Researcher: The target is a fasciclin domain-containing protein from Dyella: MITQVNNHKSHYTLVDLIDSSGPFTILRRALDIAGLSVMLSASGPYTLFAPNDRAFAKLPKGTVEHWLRAENRSDLLSVLKYHIFPGLASSADVGTMSHPKMLQGQATFITKEGDRIRIDGSNLIGVDMVSSNGVIHMIDTVMQPWHE

The starting binder is a nanobody: EVQLVESGGGLVQAGDSLRLSCTASGRTRSIALTAWFRQAPGKEREFVSVIRWSSGSTDYADSVRGRFSISADSAKNTVYLQMNSLKPEDTAVYYCAVSFFSFLDSPSDYEEYFHWGQGTQVTVSS

Backbone model:
Amino acid sequence: MITQVNNHKSHYTLVDLIDSSGPFTILRRALDIAGLSVMLSASGPYTLFAPNDRAFAKLPKGTVEHWLRAENRSDLLSVLKYHIFPGLASSADVGTMSHPKMLQGQATFITKEGDRIRIDGSNLIGVDMVSSNGVIHMIDTVMQPWHE
Amino acid sequence: EVQLVESGGGLVQAGDSLRLSCTASGRTRSIALTAWFRQAPGKEREFVSVIRWSSGSTDYADSVRGRFSISADSAKNTVYLQMNSLKPEDTAVYYCAVSFFSFLDSPSDYEEYFHWGQGTQVTVSS
Repeated sequence: MITQVNNHKSHYTLVDLIDSSGPFTILRRALDIAGLSVMLSASGPYTLFAPNDRAFAKLPKGTVEHWLRAENRSDLLSVLKYHIFPGLASSADVGTMSHPKMLQGQATFITKEGDRIRIDGSNLIGVDMVSSNGVIHMIDTVMQPWHE
Repeated sequence: EVQLVESGGGLVQAGDSLRLSCTASGRTRSIALTAWFRQAPGKEREFVSVIRWSSGSTDYADSVRGRFSISADSAKNTVYLQMNSLKPEDTAVYYCAVSFFSFLDSPSDYEEYFHWGQGTQVTVSS
């Protein structure tokens, strides 16, 4: 038969892992609407700091709905790119950084206290889920680009 | 996708032993942590034990430390929970869960796991 999946998949992209490895349903939908799913499926390497669904639930009511409207597509894209580092950064690598420049263009701020790593104050609560085109770290709040 | 099947539950007397099994199929190579939780009626899922596949390191809830033992058989994609000196308060549905993240900040927090088995009932009569 023509339909084949090696081990049902021989390798998993960043998008594949977002689909299959945790409660990232809001993030997954946001990536599709913003048009980033193709990039995260096909190119890289990238490091994705992935807010889970509980992280999105901490936002003020209506924030996600606002971003998902078509007229706010550029805001959504900016927020999502703020969660993507253009390069491969394991948790060990992240722990040595201070101000990594995100795909969106602004720098985030890394702090490390003992074994706890924070990016813009968001805690890395799960780390080093490796994909074929990058690595995913789970975070417990949604980061937002800052205004000058 | 990963599927998890628990087995080995049953009705036993206080002081008895049971061994639970959690067998994984599907996407098994990437499993980094396997944990046991339990849920008594009317209560939230409570952490029991966890094993890290890469190192074999383990941890236990205080209520079971010294009585329960977690181990893994990579050839069978199976994690075991050996439960000795069972007490009526150990009565619960026992669930296994896995994480694909190589490290979790709070591996005892059931909300950090997203892949669960159906559970197996353990009943300990006095």

Where do they meet?

Modeller: The nanobody's CDR3 loop makes backbone hydrogen bonds with a target strand at Ile125 and Val127. Binder Phe101 sits in a hydrophobic patch that includes target Phe24, Met129, Ile136 and Met138, while CDR1 reaches target Tyr12. Numbering is sequential along each chain, with no antibody scheme. All structures and binding effects here are computed, not measured.

Researcher: How does F103R with E112L look for binding?

Modeller: Promising: predicted binding improves. In CDR3, Glu112 only grazes target Ile125, whereas Leu112 packs against it, a sensible pairing of hydrophobic side chains. Arg103 keeps the phenylalanine's packing and backbone hydrogen bond with target Val127, and binder Asp109 gains a salt bridge to target Arg54. Neither substitution can be credited alone. Both enter the template, the best design so far, from which each mutant is made.

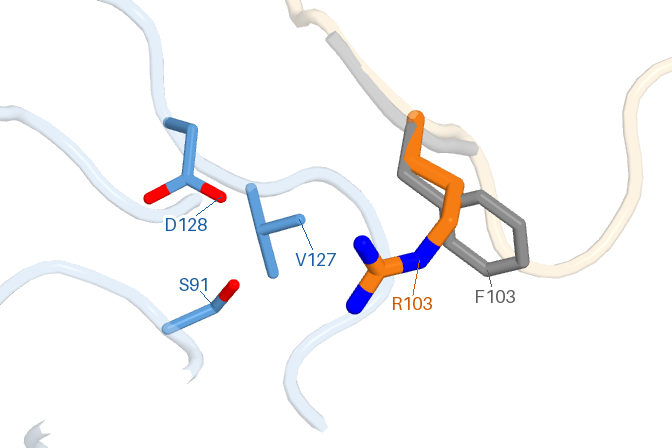
F103R near target Ser91, Val127 and Asp128, with the old side chain gray, the new one orange and target residues blue. The close-ups each come from a single predicted structure, whose polar contacts are dashed; only those that persist from model to model count as bonds in the text.

Researcher: Does I51W with L104V push affinity up or down?

Modeller: Down, by prediction. Ile51 in CDR2 rests against target Ile2, but the bulkier tryptophan finds no lasting contact. In CDR3, Leu104 brushes target Ile125, Gly126 and Met138, and the shorter valine no longer reaches the methionine. Either lost hydrophobic contact could matter.

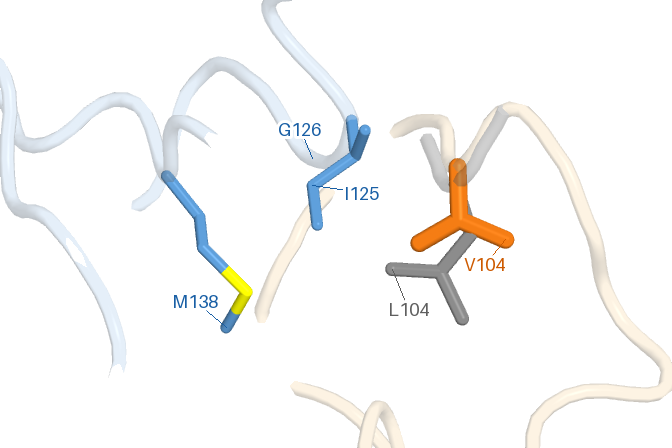
L104V near target Ile125, Gly126 and Met138.

Researcher: If we make F100W and L104A, do we lose affinity?

Modeller: Yes, predicted affinity falls sharply. Trp100 keeps the phenylalanine's contact with target Met129 and adds Leu17 and Ser20, but Ala104 only skims target Ile125. Its neighbour Asp105 loses both its backbone hydrogen bond and its packing with that isoleucine. Disturbed strand pairing may outweigh the larger ring's extra contacts.

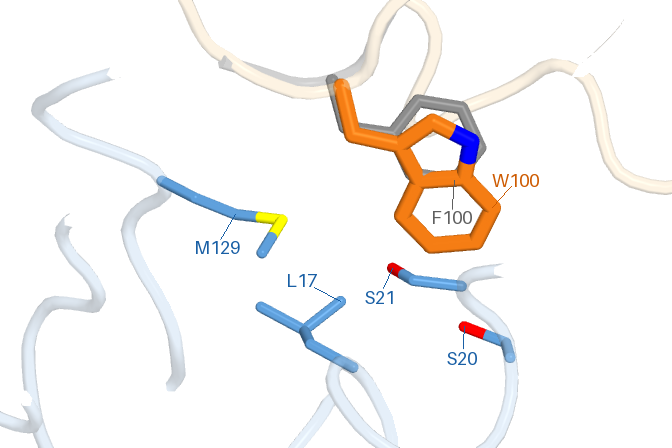
F100W near target Leu17, Ser20, Ser21 and Met129.

Researcher: How does F101W look on its own?

Modeller: Very poor; modelled binding deteriorates greatly. Tryptophan touches the same hydrophobic patch as Phe101 and adds a hydrogen bond to the backbone of target Ser21, so the contacts don't explain the drop. One possibility is that the larger ring fits only with strain.

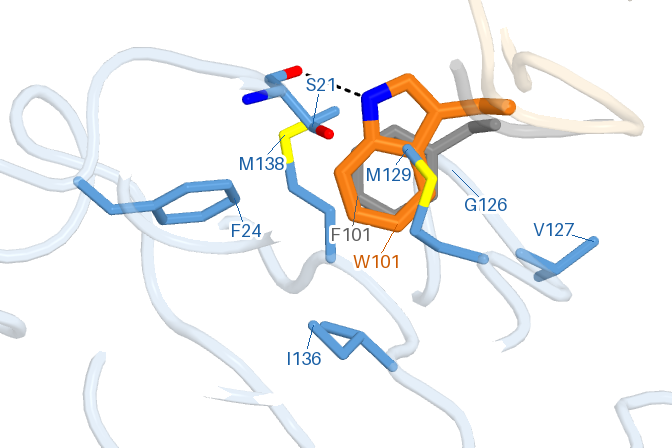
F101W among target Ser21, Phe24, Val127, Met129, Ile136 and Met138.

Researcher: I'd welcome your opinion on which way R27L with F101H moves affinity.

Modeller: Far down, in the prediction. The mutant cannot be placed reliably on the target, so its contacts are unknown. In the template, Arg27 lies against target Tyr12 and hydrogen-bonds to Ser20, while Phe101 occupies the hydrophobic patch. A polar histidine plausibly suits that patch badly, though losing the arginine may contribute.

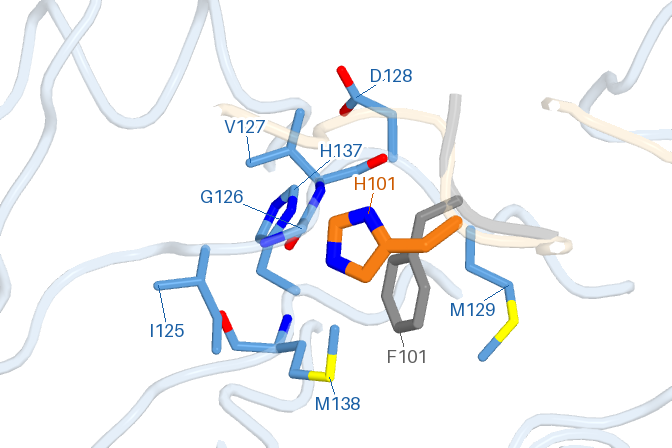
F101H laid onto the template's pose, near target Val127, Met129, His137 and Met138.

Researcher: Would S55V with L104P cost us affinity?

Modeller: Yes, computed affinity falls. Val55 makes only a glancing contact with target Met1, where serine had nothing steady. Pro104 meets target Asp115 instead of the leucine's partners, and binder Arg103 and Asp105 lose their backbone hydrogen bonds to the target strand. Proline restricts the backbone and lacks an amide hydrogen, so it may well disrupt this pairing.

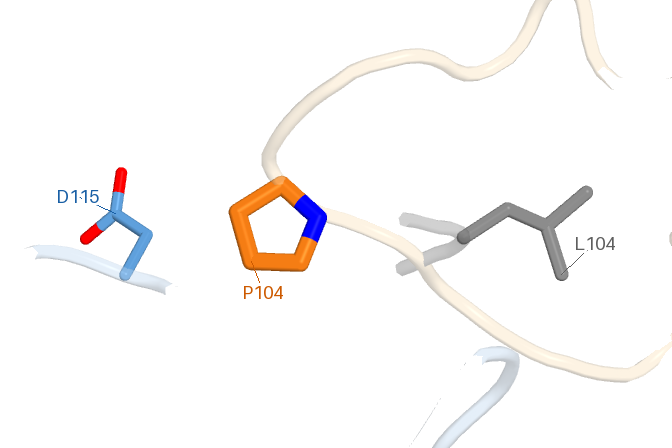
L104P near target Asp115, with the old binder laid onto the new pose.

Researcher: What is the outlook for R29S?

Modeller: Unremarkable, with predicted binding about unchanged. Arg29 in CDR1 hardly reaches target Asn6, and serine has no persistent partner, so little seems to be at stake. The template keeps its arginine.

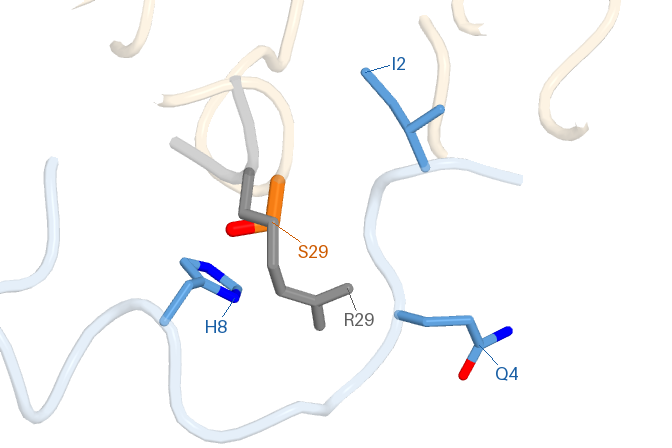
R29S near target Ile2, Gln4 and His8.

Researcher: Does F101L with L104Q raise or lower affinity?

Modeller: It is predicted to lower it greatly. Leu101 retains target Gly126, Val127 and Met138 but gives up the ring's contacts with Phe24, Met129, Ile136 and His137. The polar Gln104 loses the leucine's light touch on target Met138. Binder Arg27 and His115 also lose hydrogen bonds to target Ser20. This mutant cannot separate the two substitutions.

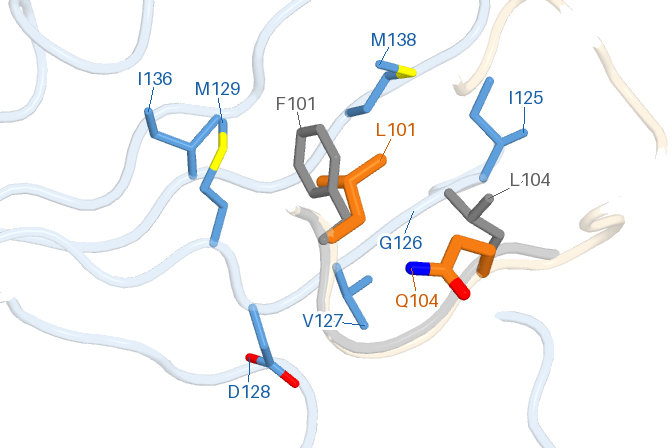
F101L and L104Q near target Ile125, Gly126, Val127, Met129 and Met138.

Researcher: If we make D105S, do we lose affinity?

Modeller: No, we are predicted to gain it. Ser105 preserves the aspartate's packing and backbone pairing with target Ile125, and adds a side-chain hydrogen bond to that residue's backbone. A small, neutral hydroxyl probably suits the strand edge better than a carboxylate. The gain comes despite losses elsewhere, including binder Asp109's salt bridge, and D105S joins the template.

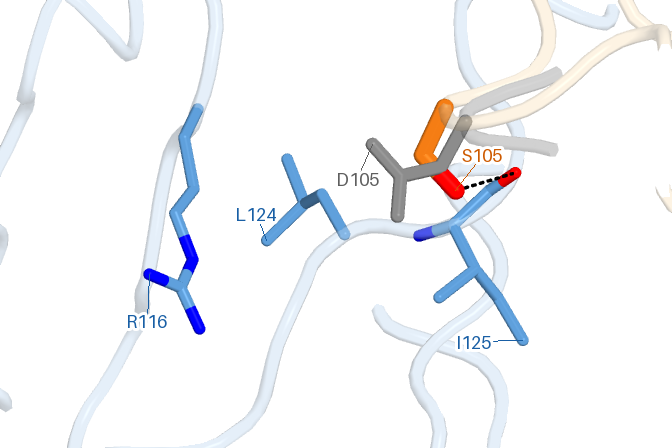
D105S near target Arg116, Leu124 and Ile125.

Researcher: How does R29T with F101L look for binding?

Modeller: Much the same as the template, by prediction, so neither is kept. Thr29, like the arginine, only skims the target. Leu101 loses target Phe24, Ile136 and His137, but this time holds Met129 along with Gly126, Val127 and Met138. Leucine can apparently serve here. That casts suspicion on L104Q in the earlier pairing, although the template has also changed.

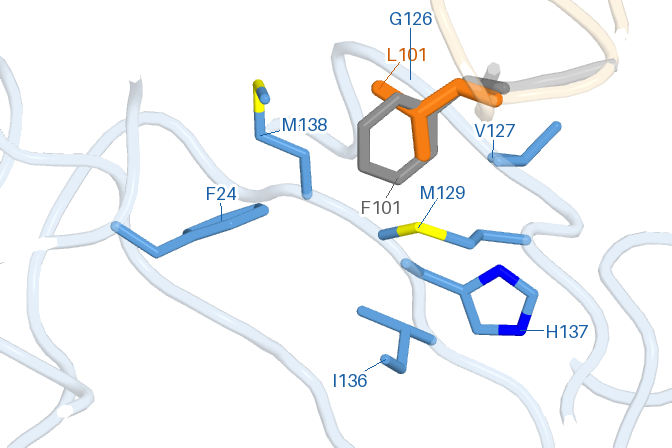
F101L among target Phe24, Val127, Met129, Ile136 and Met138.

Researcher: Which way would G56W with F114H push affinity?

Modeller: Down, according to the model. Trp56 loses the glycine's faint contact with target Ile2. In CDR3, Phe114 lies against target Gly22, Pro23 and Met138; histidine keeps only the proline among these, turning to pack and hydrogen-bond with target Ser21. The binder also shifts its pose. Reduced hydrophobic packing by residue 114 could be responsible, as could replacing a flexible glycine with a large ring.

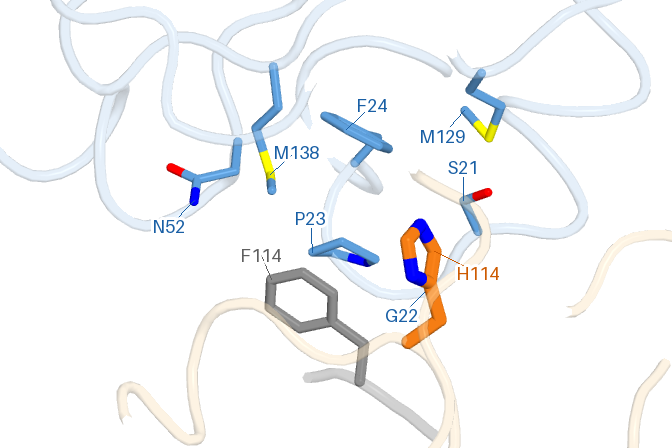
F114H near target Ser21, Gly22, Pro23 and Met138.

Researcher: Do we give up affinity with S55N and F114Y?

Modeller: No, expected affinity is roughly kept. Tyr114 preserves the ring's packing against target Pro23 and Met138, dropping Gly22 but hydrogen-bonding to Asn52. Asn55 loses only a marginal contact with target Met1. The added hydroxyl seems tolerated, but with no clear gain the template stays as it is.

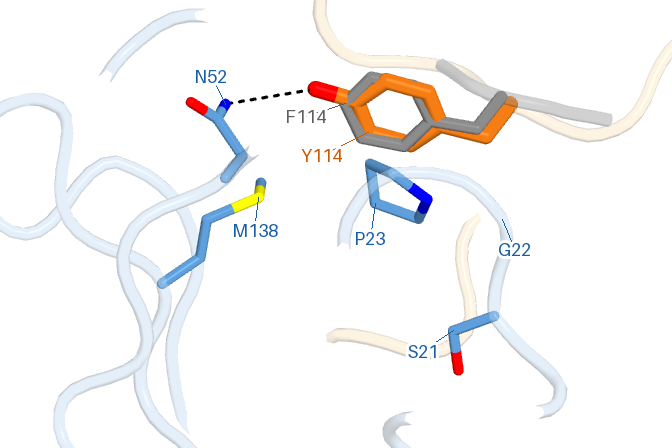
F114Y near target Gly22, Pro23, Asn52 and Met138.

Researcher: What are the prospects for S30L with S54A?

Modeller: Good: modelled binding improves, and both enter the template. Ser30 in CDR1 has no stable partner, whereas leucine packs against target Tyr12 and Leu17. Binder Arg27 also regains its contact with that tyrosine. Ala54 in CDR2 merely loses the serine's slight touch on target Met1. The new hydrophobic packing is the likelier explanation, though the substitutions are not separated.

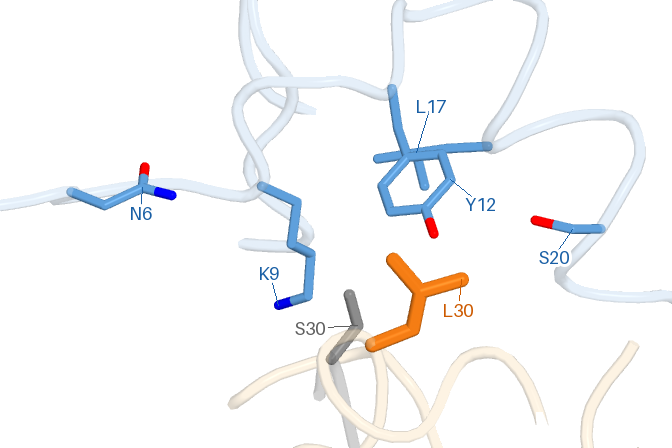
S30L near target Lys9, Tyr12, Leu17 and Ser20.

Researcher: In your opinion, does E111D with L112S send affinity up or down?

Modeller: Down, as computed. Asp111 keeps the glutamate's salt bridge to target Arg54, while Ser112 loses the leucine's now light contact with target Ile125. Binder His115 also lets go of target Ser21. A hydrophobic residue at 112 may be useful, which would fit the first mutant, but the shorter acid could matter too.

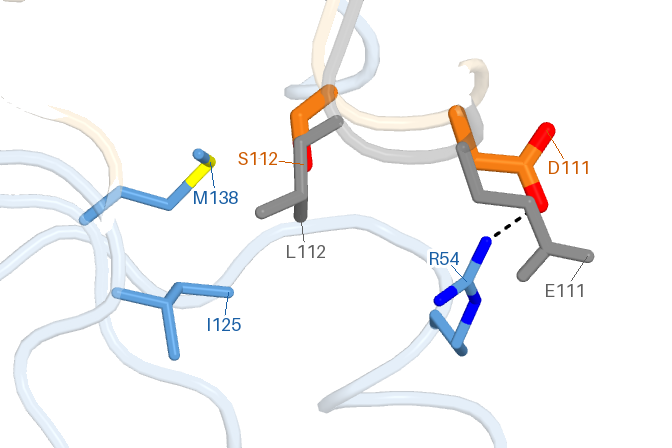
E111D and L112S near target Arg54, Ile125 and Met138.

Researcher: If we make L30I and L104Y, does affinity suffer?

Modeller: Yes, the predicted loss is large. Ile30, branched closer to the backbone, keeps target Tyr12 but misses Leu17. Tyr104 grazes target Ile125 without the leucine's touch on Gly126, and binder Ser105 loses its backbone pairing and packing with that isoleucine. Again a substitution at 104 accompanies disturbed strand pairing, though both sites may contribute.

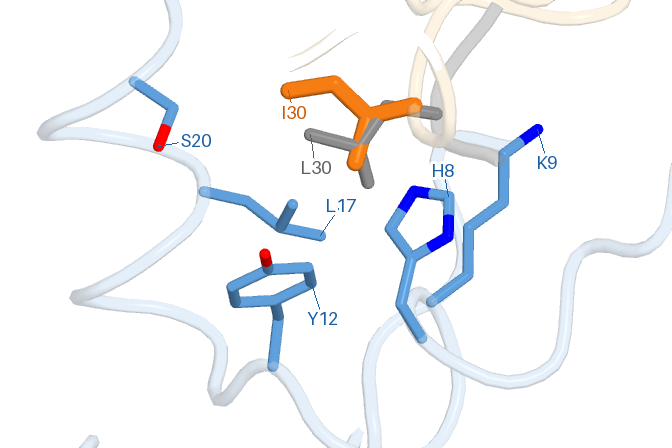
L30I near target Lys9, Tyr12, Leu17 and Ser20.

Researcher: How does F100Y with S102I look?

Modeller: Poor; predicted binding deteriorates. Phe100 contacts target Ser20, Ser21 and Met129, and tyrosine retains only the methionine. Ile102 keeps the backbone pairing with target Val127 but, lacking serine's hydroxyl, loses the hydrogen bond to the backbone of target Asp128. Either loss could account for the result.

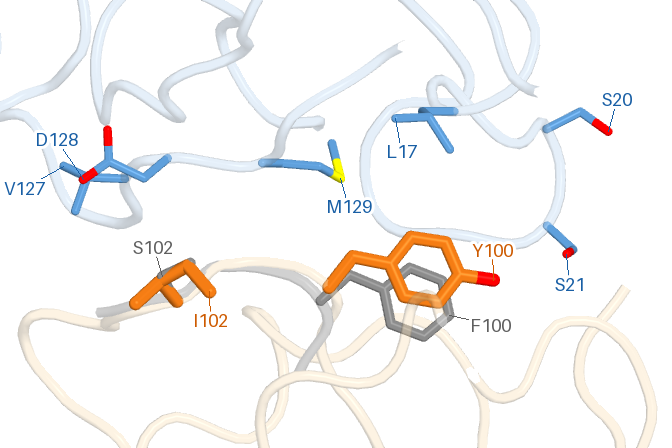
F100Y and S102I near target Ser20, Ser21, Val127, Asp128 and Met129.

Researcher: Does F114N alone move affinity up or down?

Modeller: Down, the model predicts. Phe114 packs against target Pro23 and Met138, whereas the small, polar asparagine only brushes target Ser21, Gly22 and Pro23. Together with the histidine and tyrosine mutants, this suggests that the surface favors a six-membered aromatic ring spanning the proline and methionine.

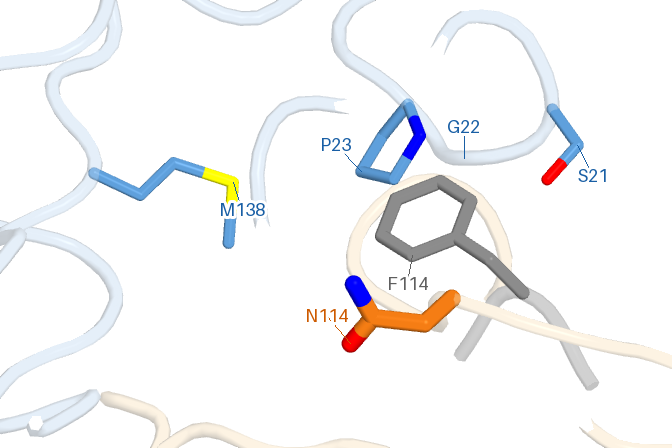
F114N near target Ser21, Gly22, Pro23 and Met138.

Researcher: Do we lose affinity with R27I and F101G?

Modeller: Yes, computed affinity falls steeply, and no dependable binding arrangement emerges. The mutant replaces Arg27, which rests on target Tyr12, and removes Phe101's side chain altogether. Leaving the hydrophobic patch empty is a plausible cause, but the share due to R27I is unknown.

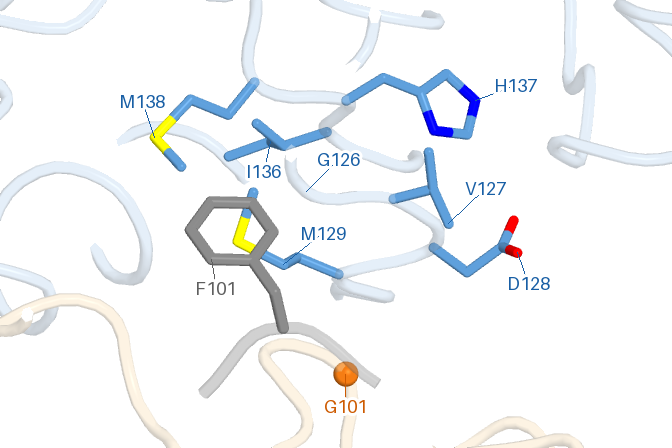
F101G laid onto the template's pose, near target Val127, Met129, Ile136 and Met138.

Researcher: Which design is best overall?

Modeller: The one carrying S30L, S54A, F103R, D105S and E112L. It is predicted to bind far better than the start, with a confidently modelled interface. Its sequence is: EVQLVESGGGLVQAGDSLRLSCTASGRTRLIALTAWFRQAPGKEREFVSVIRWASGSTDYADSVRGRFSISADSAKNTVYLQMNSLKPEDTAVYYCAVSFFSRLSSPSDYELYFHWGQGTQVTVSS

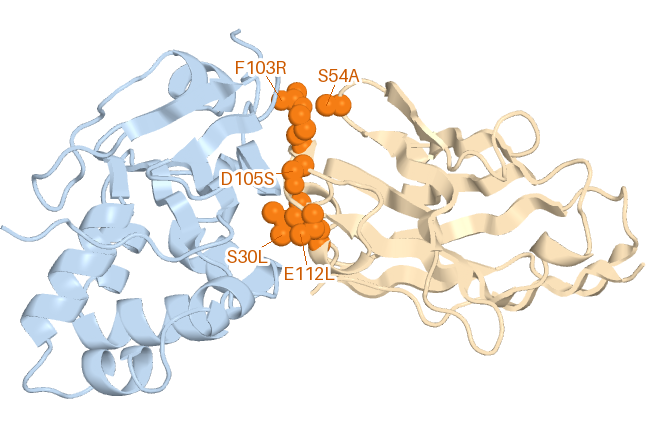
The whole final complex, with the target pale blue, the binder pale orange and side chains that differ from the start as orange spheres.

Researcher: So what does this target want from a binder?

Modeller: The predictions favor a CDR3 that pairs with the target strand at Ile125 and Val127 through the backbone of binder residues 102, 103 and 105. Serine is favored over aspartate at 105, and Ser102 offers a similar side-chain hydrogen bond. Leu104 seems worth keeping despite its light contacts: every mutant replacing it fares worse, though each carries another substitution.

Around that pairing, they favor hydrophobic side chains of the right size. On the binder, that means phenylalanine at 101, with leucine tolerated in one setting, phenylalanine at 100, and phenylalanine or tyrosine at 114. The best design also has Leu30 against target Tyr12 and Leu17, Leu112 near target Ile125, and Glu111 paired with target Arg54.

The clearest things to avoid are tryptophan at 101 and asparagine at 114. Paired substitutions also argue against histidine or glycine at 101, and against any change that breaks the backbone pairing, even if it adds contacts elsewhere.